Side-chain replacements in a minibinder against Csm2

The target is the CRISPR system Cms protein Csm2 from Desulfovibrionaceae, or possibly one domain of it.

Target sequence: MIRYYTDKGTIDPELVDGQALKVARQLVVRYNDRIDQRNSIKSSQLRKFYGDVKSLELTWSNQQKSDAAFLGILPQIKMLKAKVAYAKGRGVVTHYFAQWIGDNVDQISKPDDFKAFLLHFEAVVGFCYGEGLKD

Starting binder sequence: DDDDDDKLSPAELLKKAKKIVKKAAKKGKKGPYAKAFAKVLKLLVKALKKEASAKILAEIHKLNRIFLDHWIEMQ

The predicted pose of the binder on its target:
């Protein structure tokens, strides 16, 4: 569902705008104008998974963001699917969060995909706080 | 005020966003980072919609990263 690129192959501006806002509204769920804490992502879990993604980006950056270095971190990027499935099974993340991570990870096969994912994730975090996510 | 932002150029939107980041940074770890981040993101998205360029995307990443680096350390 998340679209990374325009027809011209450039980053879709909606990735950090309408698409990210839509995700944030599914992560920070409201019931009667109040945050439904039970059905919303916890800020600690959002922070944990963003930290995992950033750690992989730093590993890649320390190897000059080469294509060869990207192939080296790609298995760890794919392992995020397993990590989020485990967290979902333990009840610490929502079904939607696990689906969202999995759908994004499934789209990542080349360096530009990972860069797009990072931008998207950054915007989603910002919009979650815009939607009232609390620390 | 949000309507006034619609009239700003991409460069003016970036400048306004950078000013908010600098102000939040002066308050340190106890500042209202979440509100500042949301406000900065709105301005950056407006700039991107007016000029979808690699330069604007790089500025978005750079400024978002300032807030997100602090956010990780809040653990």
């Amino acid at each position: 569902m998340i679209r990374y690129y325009t027809d011209k192959g450039t980053i879709d501006p909606e990735l950090v705008d309408g698409q990210a806002l839509k995700v944030a509204r599914q992560l920070v769920v409201r019931y009667n104008d109040r945050i439904d804490q039970r059905n919303s992502i916890k800020s600690s879990q959002l922070r944990k998974f963003y930290g995992d993604v950033k750690s992989l980006e730093l590993t890649w950056s320390n190897q000059q963001k080469s294509d060869a270095a990207f192939l080296g971190i790609l298995p760890q990027i794919k392992m995020l699917k397993a990590k989020v499935a485990y967290a979902k099974g333990r009840g610490v993340v929502t079904h939607y969060f696990a689906q969202w991570i999995g759908d994004n990870v499934d789209q990542i096969s080349k360096p530009d995909d990972f860069k797009a994912f990072l931008l998207h994730f950054e915007a989603v975090v910002g919009f979650c706080y815009g939607e009232g996510l609390k620390d | 005020d949000d309507d006034d932002d619609d009239k700003l150029s991409p460069a003016e939107l970036l400048k306004k966003a950078k000013k908010i980041v600098k102000k939040a940074a002066k308050k340190g770890k106890k500042g209202p980072y979440a509100k500042a981040f949301a406000k900065v993101l709105k301005l950056l998205v407006k700039a991107l919609k007016k000029e979808a360029s690699a330069k604007i995307l790089a500025e978005i990443h750079k400024l978002n990263r300032i807030f997100l680096d602090h956010w990780i350390e809040m653990q």

Every structure and every effect on binding described here was computed rather than measured.

The first trial made Val45→Ala in the binder's third helix, where valine packed against target Val16 and Asp17. With this replacement, predicted affinity dropped sharply, and the starting design remained the baseline. The model could not place the variant confidently, so the cause was uncertain, though alanine may have left this contact underfilled.

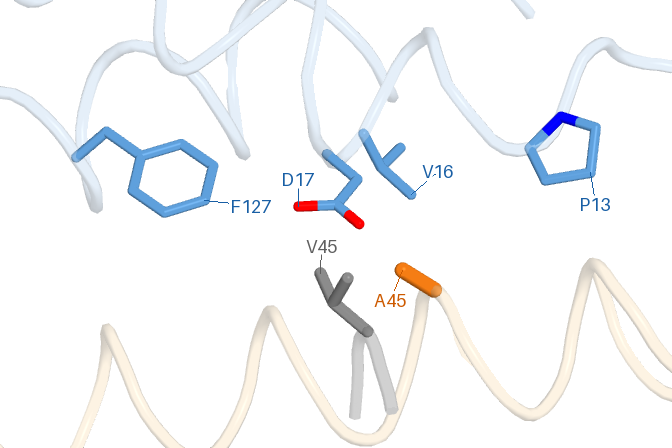
Val45→Ala near target Pro13, Val16, Asp17 and Phe127, with the old side chain gray, the new one orange and target residues blue. Each close-up shows one of several predicted models, with close polar atoms joined by dashes; the description keeps to bonds found in a majority of the models.

In the binder's fourth helix, Leu68→Phe replaced a leucine resting on target Tyr50, Glu122 and Val125. The model expected binding to rise, and the variant became the baseline. The ring kept the same partners, perhaps covering them more fully, although contacts elsewhere were lost, including binder Asp69's salt bridge to target Lys54.

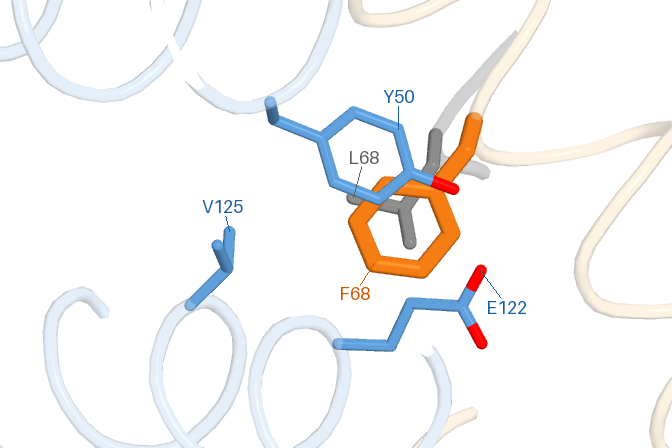
Leu68→Phe with target Tyr50, Glu122 and Val125.

The next trial combined Val45→Lys, Asp69→Arg and Met74→Ala. Valine lay against target Val16 and Asp17, while the aspartate only grazed target Lys54 and the methionine target Arg47 and Asp135. The computed verdict was strongly detrimental. No reliable binding arrangement emerged. Crowding at position 45 or repulsion between the new arginine and Lys54 was plausible, but the effects could not be separated.

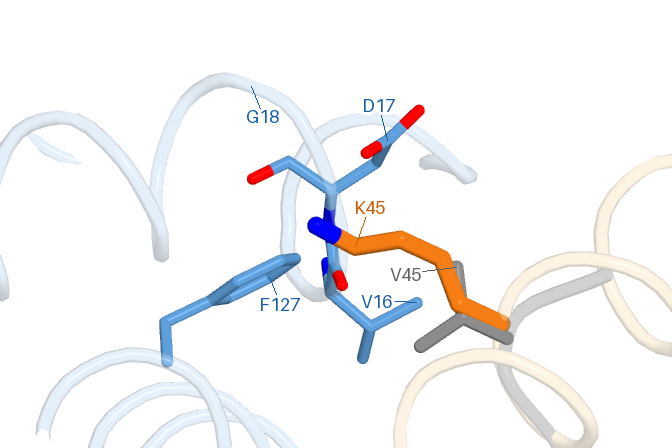
Val45→Lys, laid onto the earlier design's pose, with target Val16, Asp17, Gly18 and Phe127.

Ala38→Leu enlarged a third-helix residue that scarcely reached target Gly126 and Gly130. Modeling suggested that the binder gained affinity, and the replacement was carried forward. Leucine packed against target Phe127 and Gly130. Glycine leaves a helix surface open, and the longer nonpolar side chain probably made use of that room.

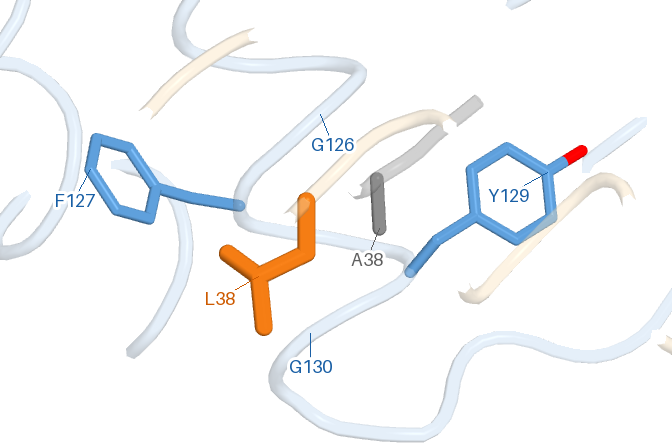
Ala38→Leu with target Gly126, Phe127, Tyr129 and Gly130.

Val45→Met altered the valine facing target Val16 and Asp17. In predicted binding, the variant fell far short of the baseline. Its position on the target was uncertain. Methionine is nonpolar but long and flexible, so greasiness alone apparently could not stand in for valine's compact shape.

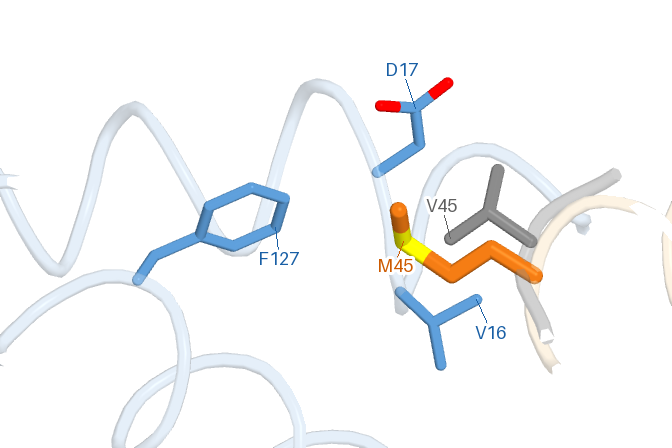
Val45→Met with target Val16, Asp17 and Phe127.

Leu57→Ile, Ala58→Glu and Phe68→Leu came together in the fourth helix. Leu57 had touched target Ile11, Ala58 had no steady partner, and Phe68 lay on target Tyr50, Glu122 and Val125. Predicted affinity climbed, and all three entered the baseline. The restored leucine kept the ring's partners, while neither Ile57 nor Glu58 made steady contact. Elsewhere, binder Glu51 paired with target Lys8, binder His61 regained a hydrogen bond to target Glu122, and third-helix packing was rearranged. No single replacement could be credited, but position 68 evidently did not require a ring.

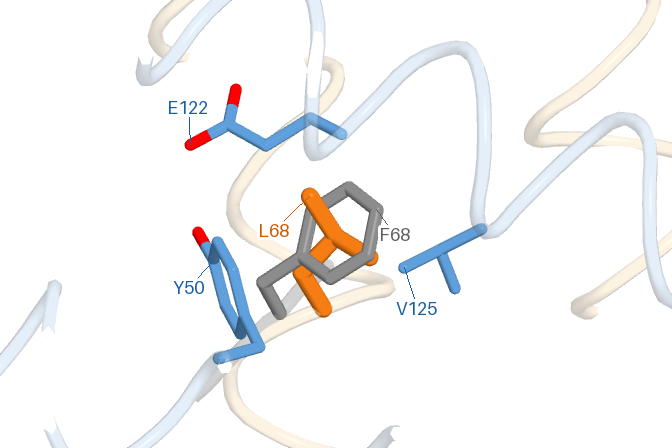
Phe68→Leu with target Tyr50, Glu122 and Val125.

Val45→Ala was tried on this baseline, where valine still met target Val16 and Asp17. The model expected binding to fall steeply. Alanine only brushed those residues and Pro13. Despite some new contacts, the salt bridges from binder Glu51 to target Lys8 and binder Arg65 to target Glu122 disappeared, suggesting that the effect had spread across the interface.

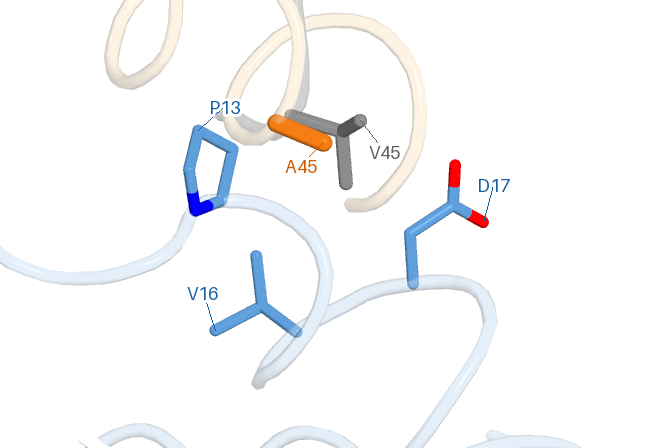
Val45→Ala with target Pro13, Val16 and Asp17.

Another trial joined Lys15→Ala, Val45→Ala and Arg65→Val. Lys15, in the second helix, had no steady target contact, and Val45 touched target Val16 and Asp17. Arg65, in the fourth helix, formed salt bridges with target Glu57 and Glu122 while lying against the like-charged Lys54. The combination was predicted to be highly detrimental. Ala15 made no contact, Ala45 kept only Asp17, and Val65 hardly reached the target. Trimming Val45 had already been costly alone, and the lost charge pairs may also have contributed.

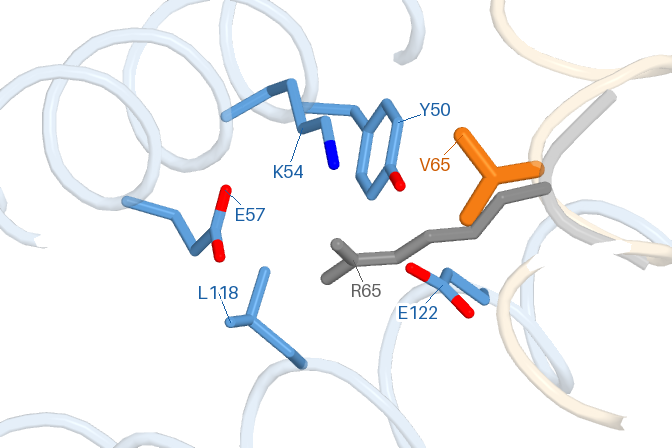
Arg65→Val with target Tyr50, Lys54, Glu57, Leu118 and Glu122.

Arg65→Val was then made alone, replacing the arginine that bridged target Glu57 and Glu122. Modeling suggested a large loss of affinity. Valine merely skimmed target Tyr50, Lys54 and Glu122. Arginine's reach and positive charge, paired with two carboxylates, apparently outweighed any repulsion from Lys54.

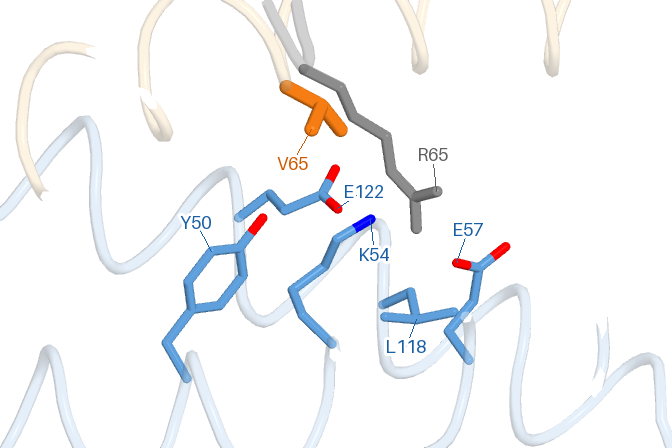
Arg65→Val on its own, with target Tyr50, Lys54, Glu57, Leu118 and Glu122.

Tyr33→Met changed a third-helix residue with no steady target contact. The variant's computed binding lagged far behind the baseline's. Methionine made no contact either, so the interface offered no explanation. The tyrosine may have supported the binder's own fold.

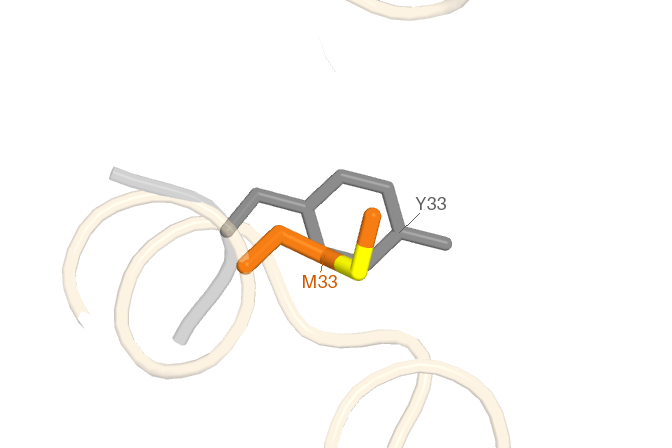
Tyr33→Met, with no target residue close enough to be drawn.

Ile72→Asp replaced a fourth-helix residue that packed on target Tyr50. With this change, predicted affinity plunged. The model found no dependable placement for the binder. A short, charged side chain is costly to bury and would probably make a poor cover for the tyrosine ring.

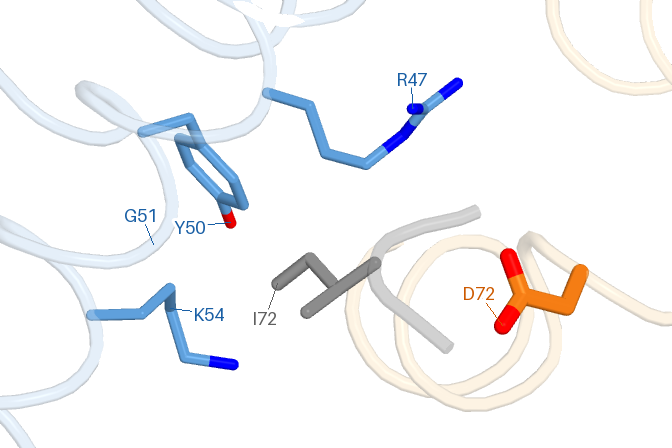
Ile72→Asp, laid onto the earlier design's pose, with target Arg47, Tyr50, Gly51 and Lys54.

Phe67→Ile altered a fourth-helix residue that had no lasting contact with the target. The model expected binding to rise, and this variant became the baseline. Isoleucine also stayed clear of the target, while binder Arg65 stopped packing against target Lys54. Easing that like-charge encounter might have helped, but the contacts did not settle the cause.

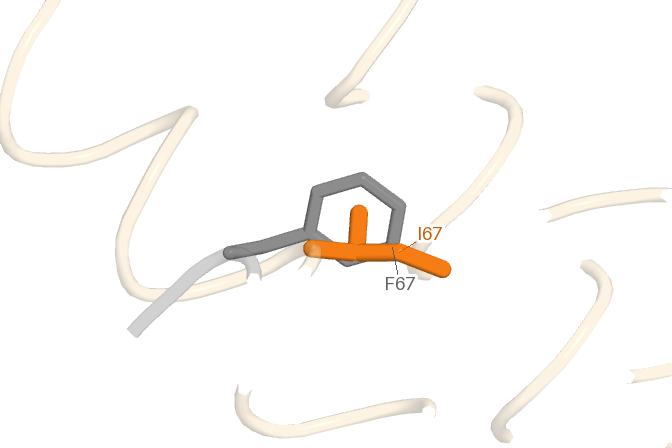
Phe67→Ile, with no target residue close enough to be drawn.

Trp71→Ile removed a large fourth-helix ring lying across target Gly126, Tyr129 and Gly130. The computed effect was inconsequential, and tryptophan was kept. Isoleucine touched only Tyr129, which suggested that covering the glycines from this position added little.

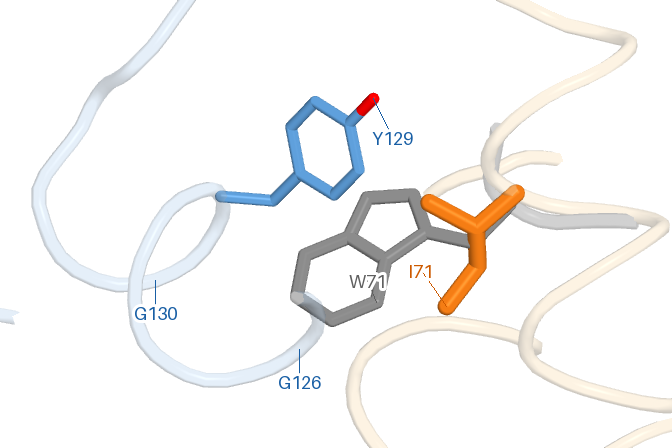
Trp71→Ile with target Gly126, Tyr129 and Gly130.

Val45→Ala was made on the updated baseline, again replacing a valine set against target Val16 and Asp17. Modeling suggested that the binder retained its affinity, and the baseline stood. Alanine only grazed target Pro13 and Val16, but binder Glu51 now touched target Thr10 and binder Asp69 hydrogen-bonded to target Tyr50. These contacts may have compensated. The cost of shortening this side chain evidently depended on the rest of the binder.

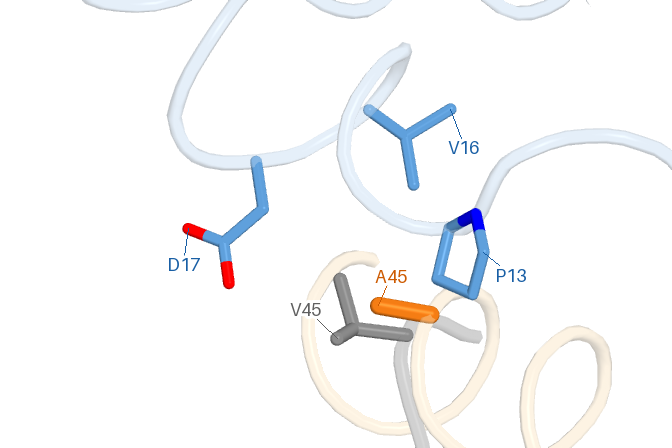
Val45→Ala with target Pro13, Val16 and Asp17.

Lys15→Ala, Leu38→Val and Trp71→Ile were combined next. Lys15 had no steady partner, Leu38 touched target Phe127, and Trp71 covered target Gly126, Tyr129 and Gly130. Predicted binding paralleled the baseline, which was retained. Ala15 and Val38 made no steady contact, and Ile71 kept only Tyr129. Leucine's contact with Phe127 thus seemed dispensable in this setting, unless the other replacements offset its loss.

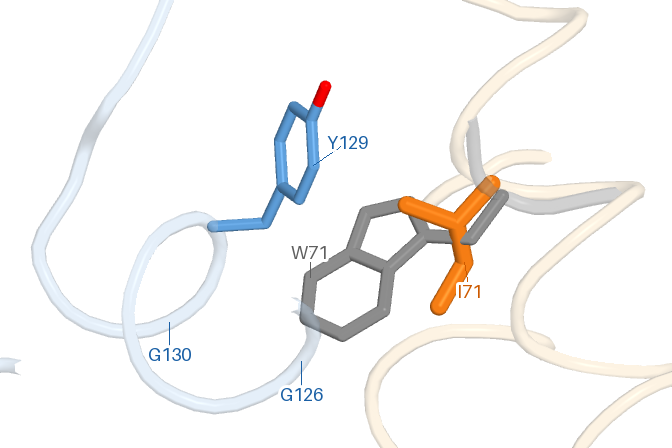
Trp71→Ile with target Gly126, Tyr129 and Gly130.

Leu44→Ile exchanged a third-helix leucine resting on target Val16 for its isomer. Here, predicted affinity dropped sharply. Isoleucine lost the contact and the binder shifted, gaining packing around target Val125, Tyr129 and Gly130 but giving up contacts with target Lys8, Ile11 and Val16. Branching nearer the backbone probably spoiled a fit that depended on shape more than size.

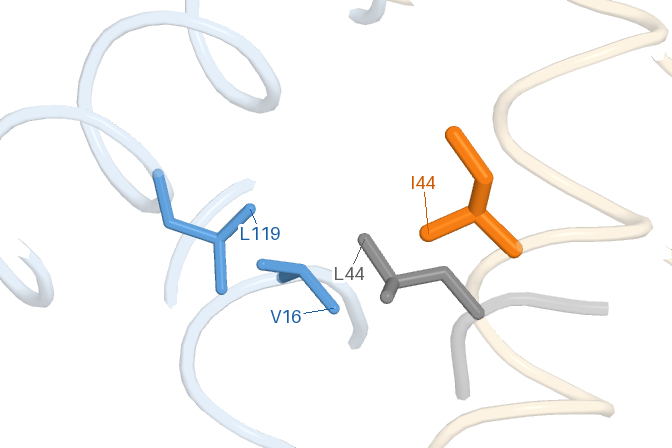
Leu44→Ile with target Val16 and Leu119.

Tyr33→Phe removed only the hydroxyl from a residue without steady target contact. The model expected binding to fall. Phenylalanine likewise had no partner, and a new contact between binder Glu51 and target Thr10 did not explain the loss. The decline was milder than with methionine on an earlier baseline, hinting that both ring and hydroxyl mattered indirectly.

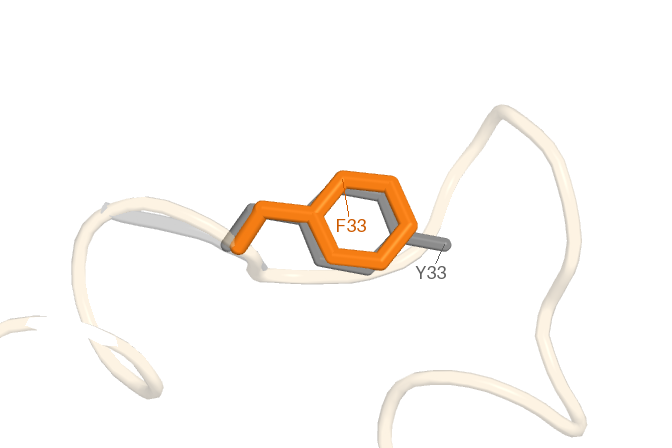
Tyr33→Phe, with no target residue close enough to be drawn.

Leu38→Ile replaced the leucine packed against target Phe127. The predicted effect was negligible, and leucine stayed. Isoleucine kept the same contact, so this site seemed less particular about branching than position 44.

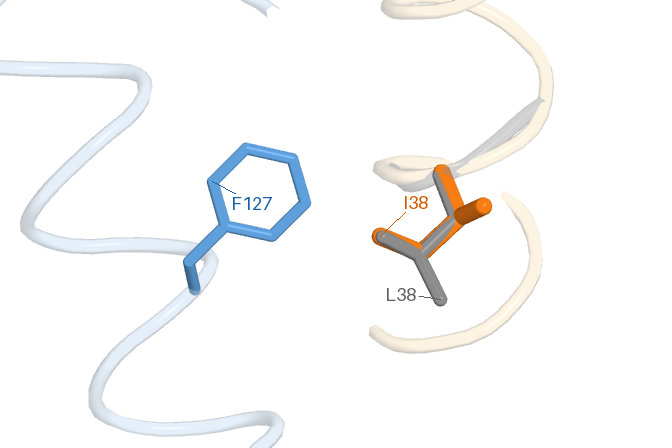
Leu38→Ile with target Phe127.

Leu41→Lys put a charge in the third helix where leucine touched target Val16, Ala123 and Phe127. Modeling suggested that affinity was preserved, and the baseline was unchanged. Lysine still packed on Phe127, while forming a salt bridge with target Asp17 and a hydrogen bond to the backbone of Val16. These polar contacts probably made up for the nonpolar packing given up.

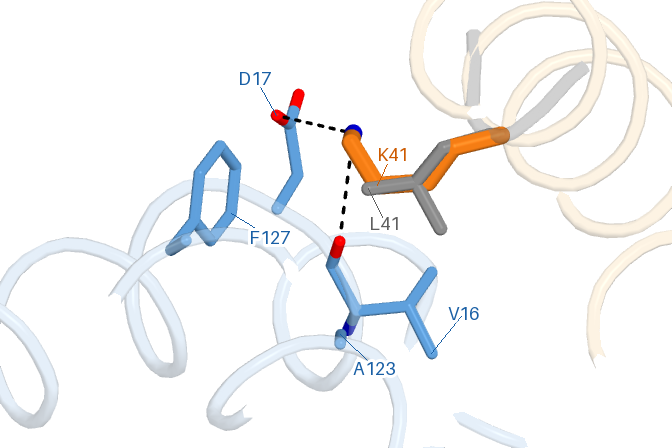
Leu41→Lys with target Val16, Asp17, Ala123 and Phe127.

The best design overall was the baseline established by Phe67→Ile, which also carried Ala38→Leu, Leu57→Ile and Ala58→Glu. It was predicted to bind far better than the starting design, with a confidently modeled interface in which binder Glu58 paired with target Lys65.

Final binder sequence: DDDDDDKLSPAELLKKAKKIVKKAAKKGKKGPYAKAFLKVLKLLVKALKKEASAKIIEEIHKLNRIILDHWIEMQ

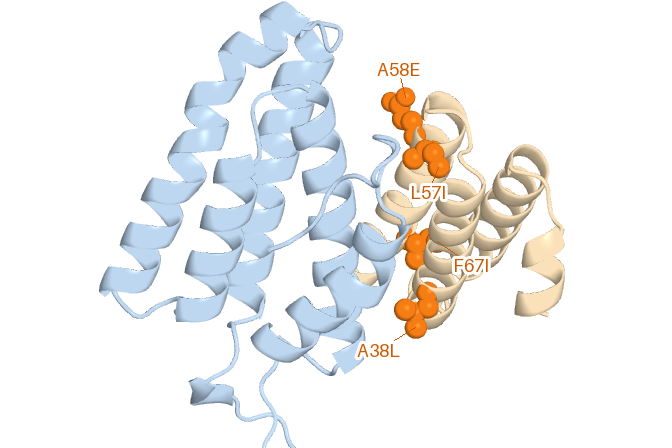
The final complex, with the target pale blue, the binder pale orange and side chains that differ from the start as orange spheres.

The predictions favored two binder helices combining fitted nonpolar side chains with complementary charges. On the third helix, Leu44 and Val45 suited the target patch around Val16 and Asp17. Isoleucine at 44 and long side chains at 45 were disfavored, and alanine at 45 was tolerated only on the last baseline. Near target Phe127, position 38 accepted leucine or isoleucine, and position 41 accepted leucine or a lysine reaching target Asp17.

On the fourth helix, the predictions favored a long, positive Arg65 between target Glu57 and Glu122, leucine or phenylalanine at 68 over target Tyr50 and Val125, and a nonpolar residue rather than aspartate at 72. Position 71 needed no more than isoleucine against target Tyr129. Binder Glu51, His61 and Asp69 supplied polar contacts to target Lys8, Glu122 and Lys54, respectively, though none was tested alone. Away from the interface, the predictions favored keeping Tyr33 and placing isoleucine rather than phenylalanine at 67.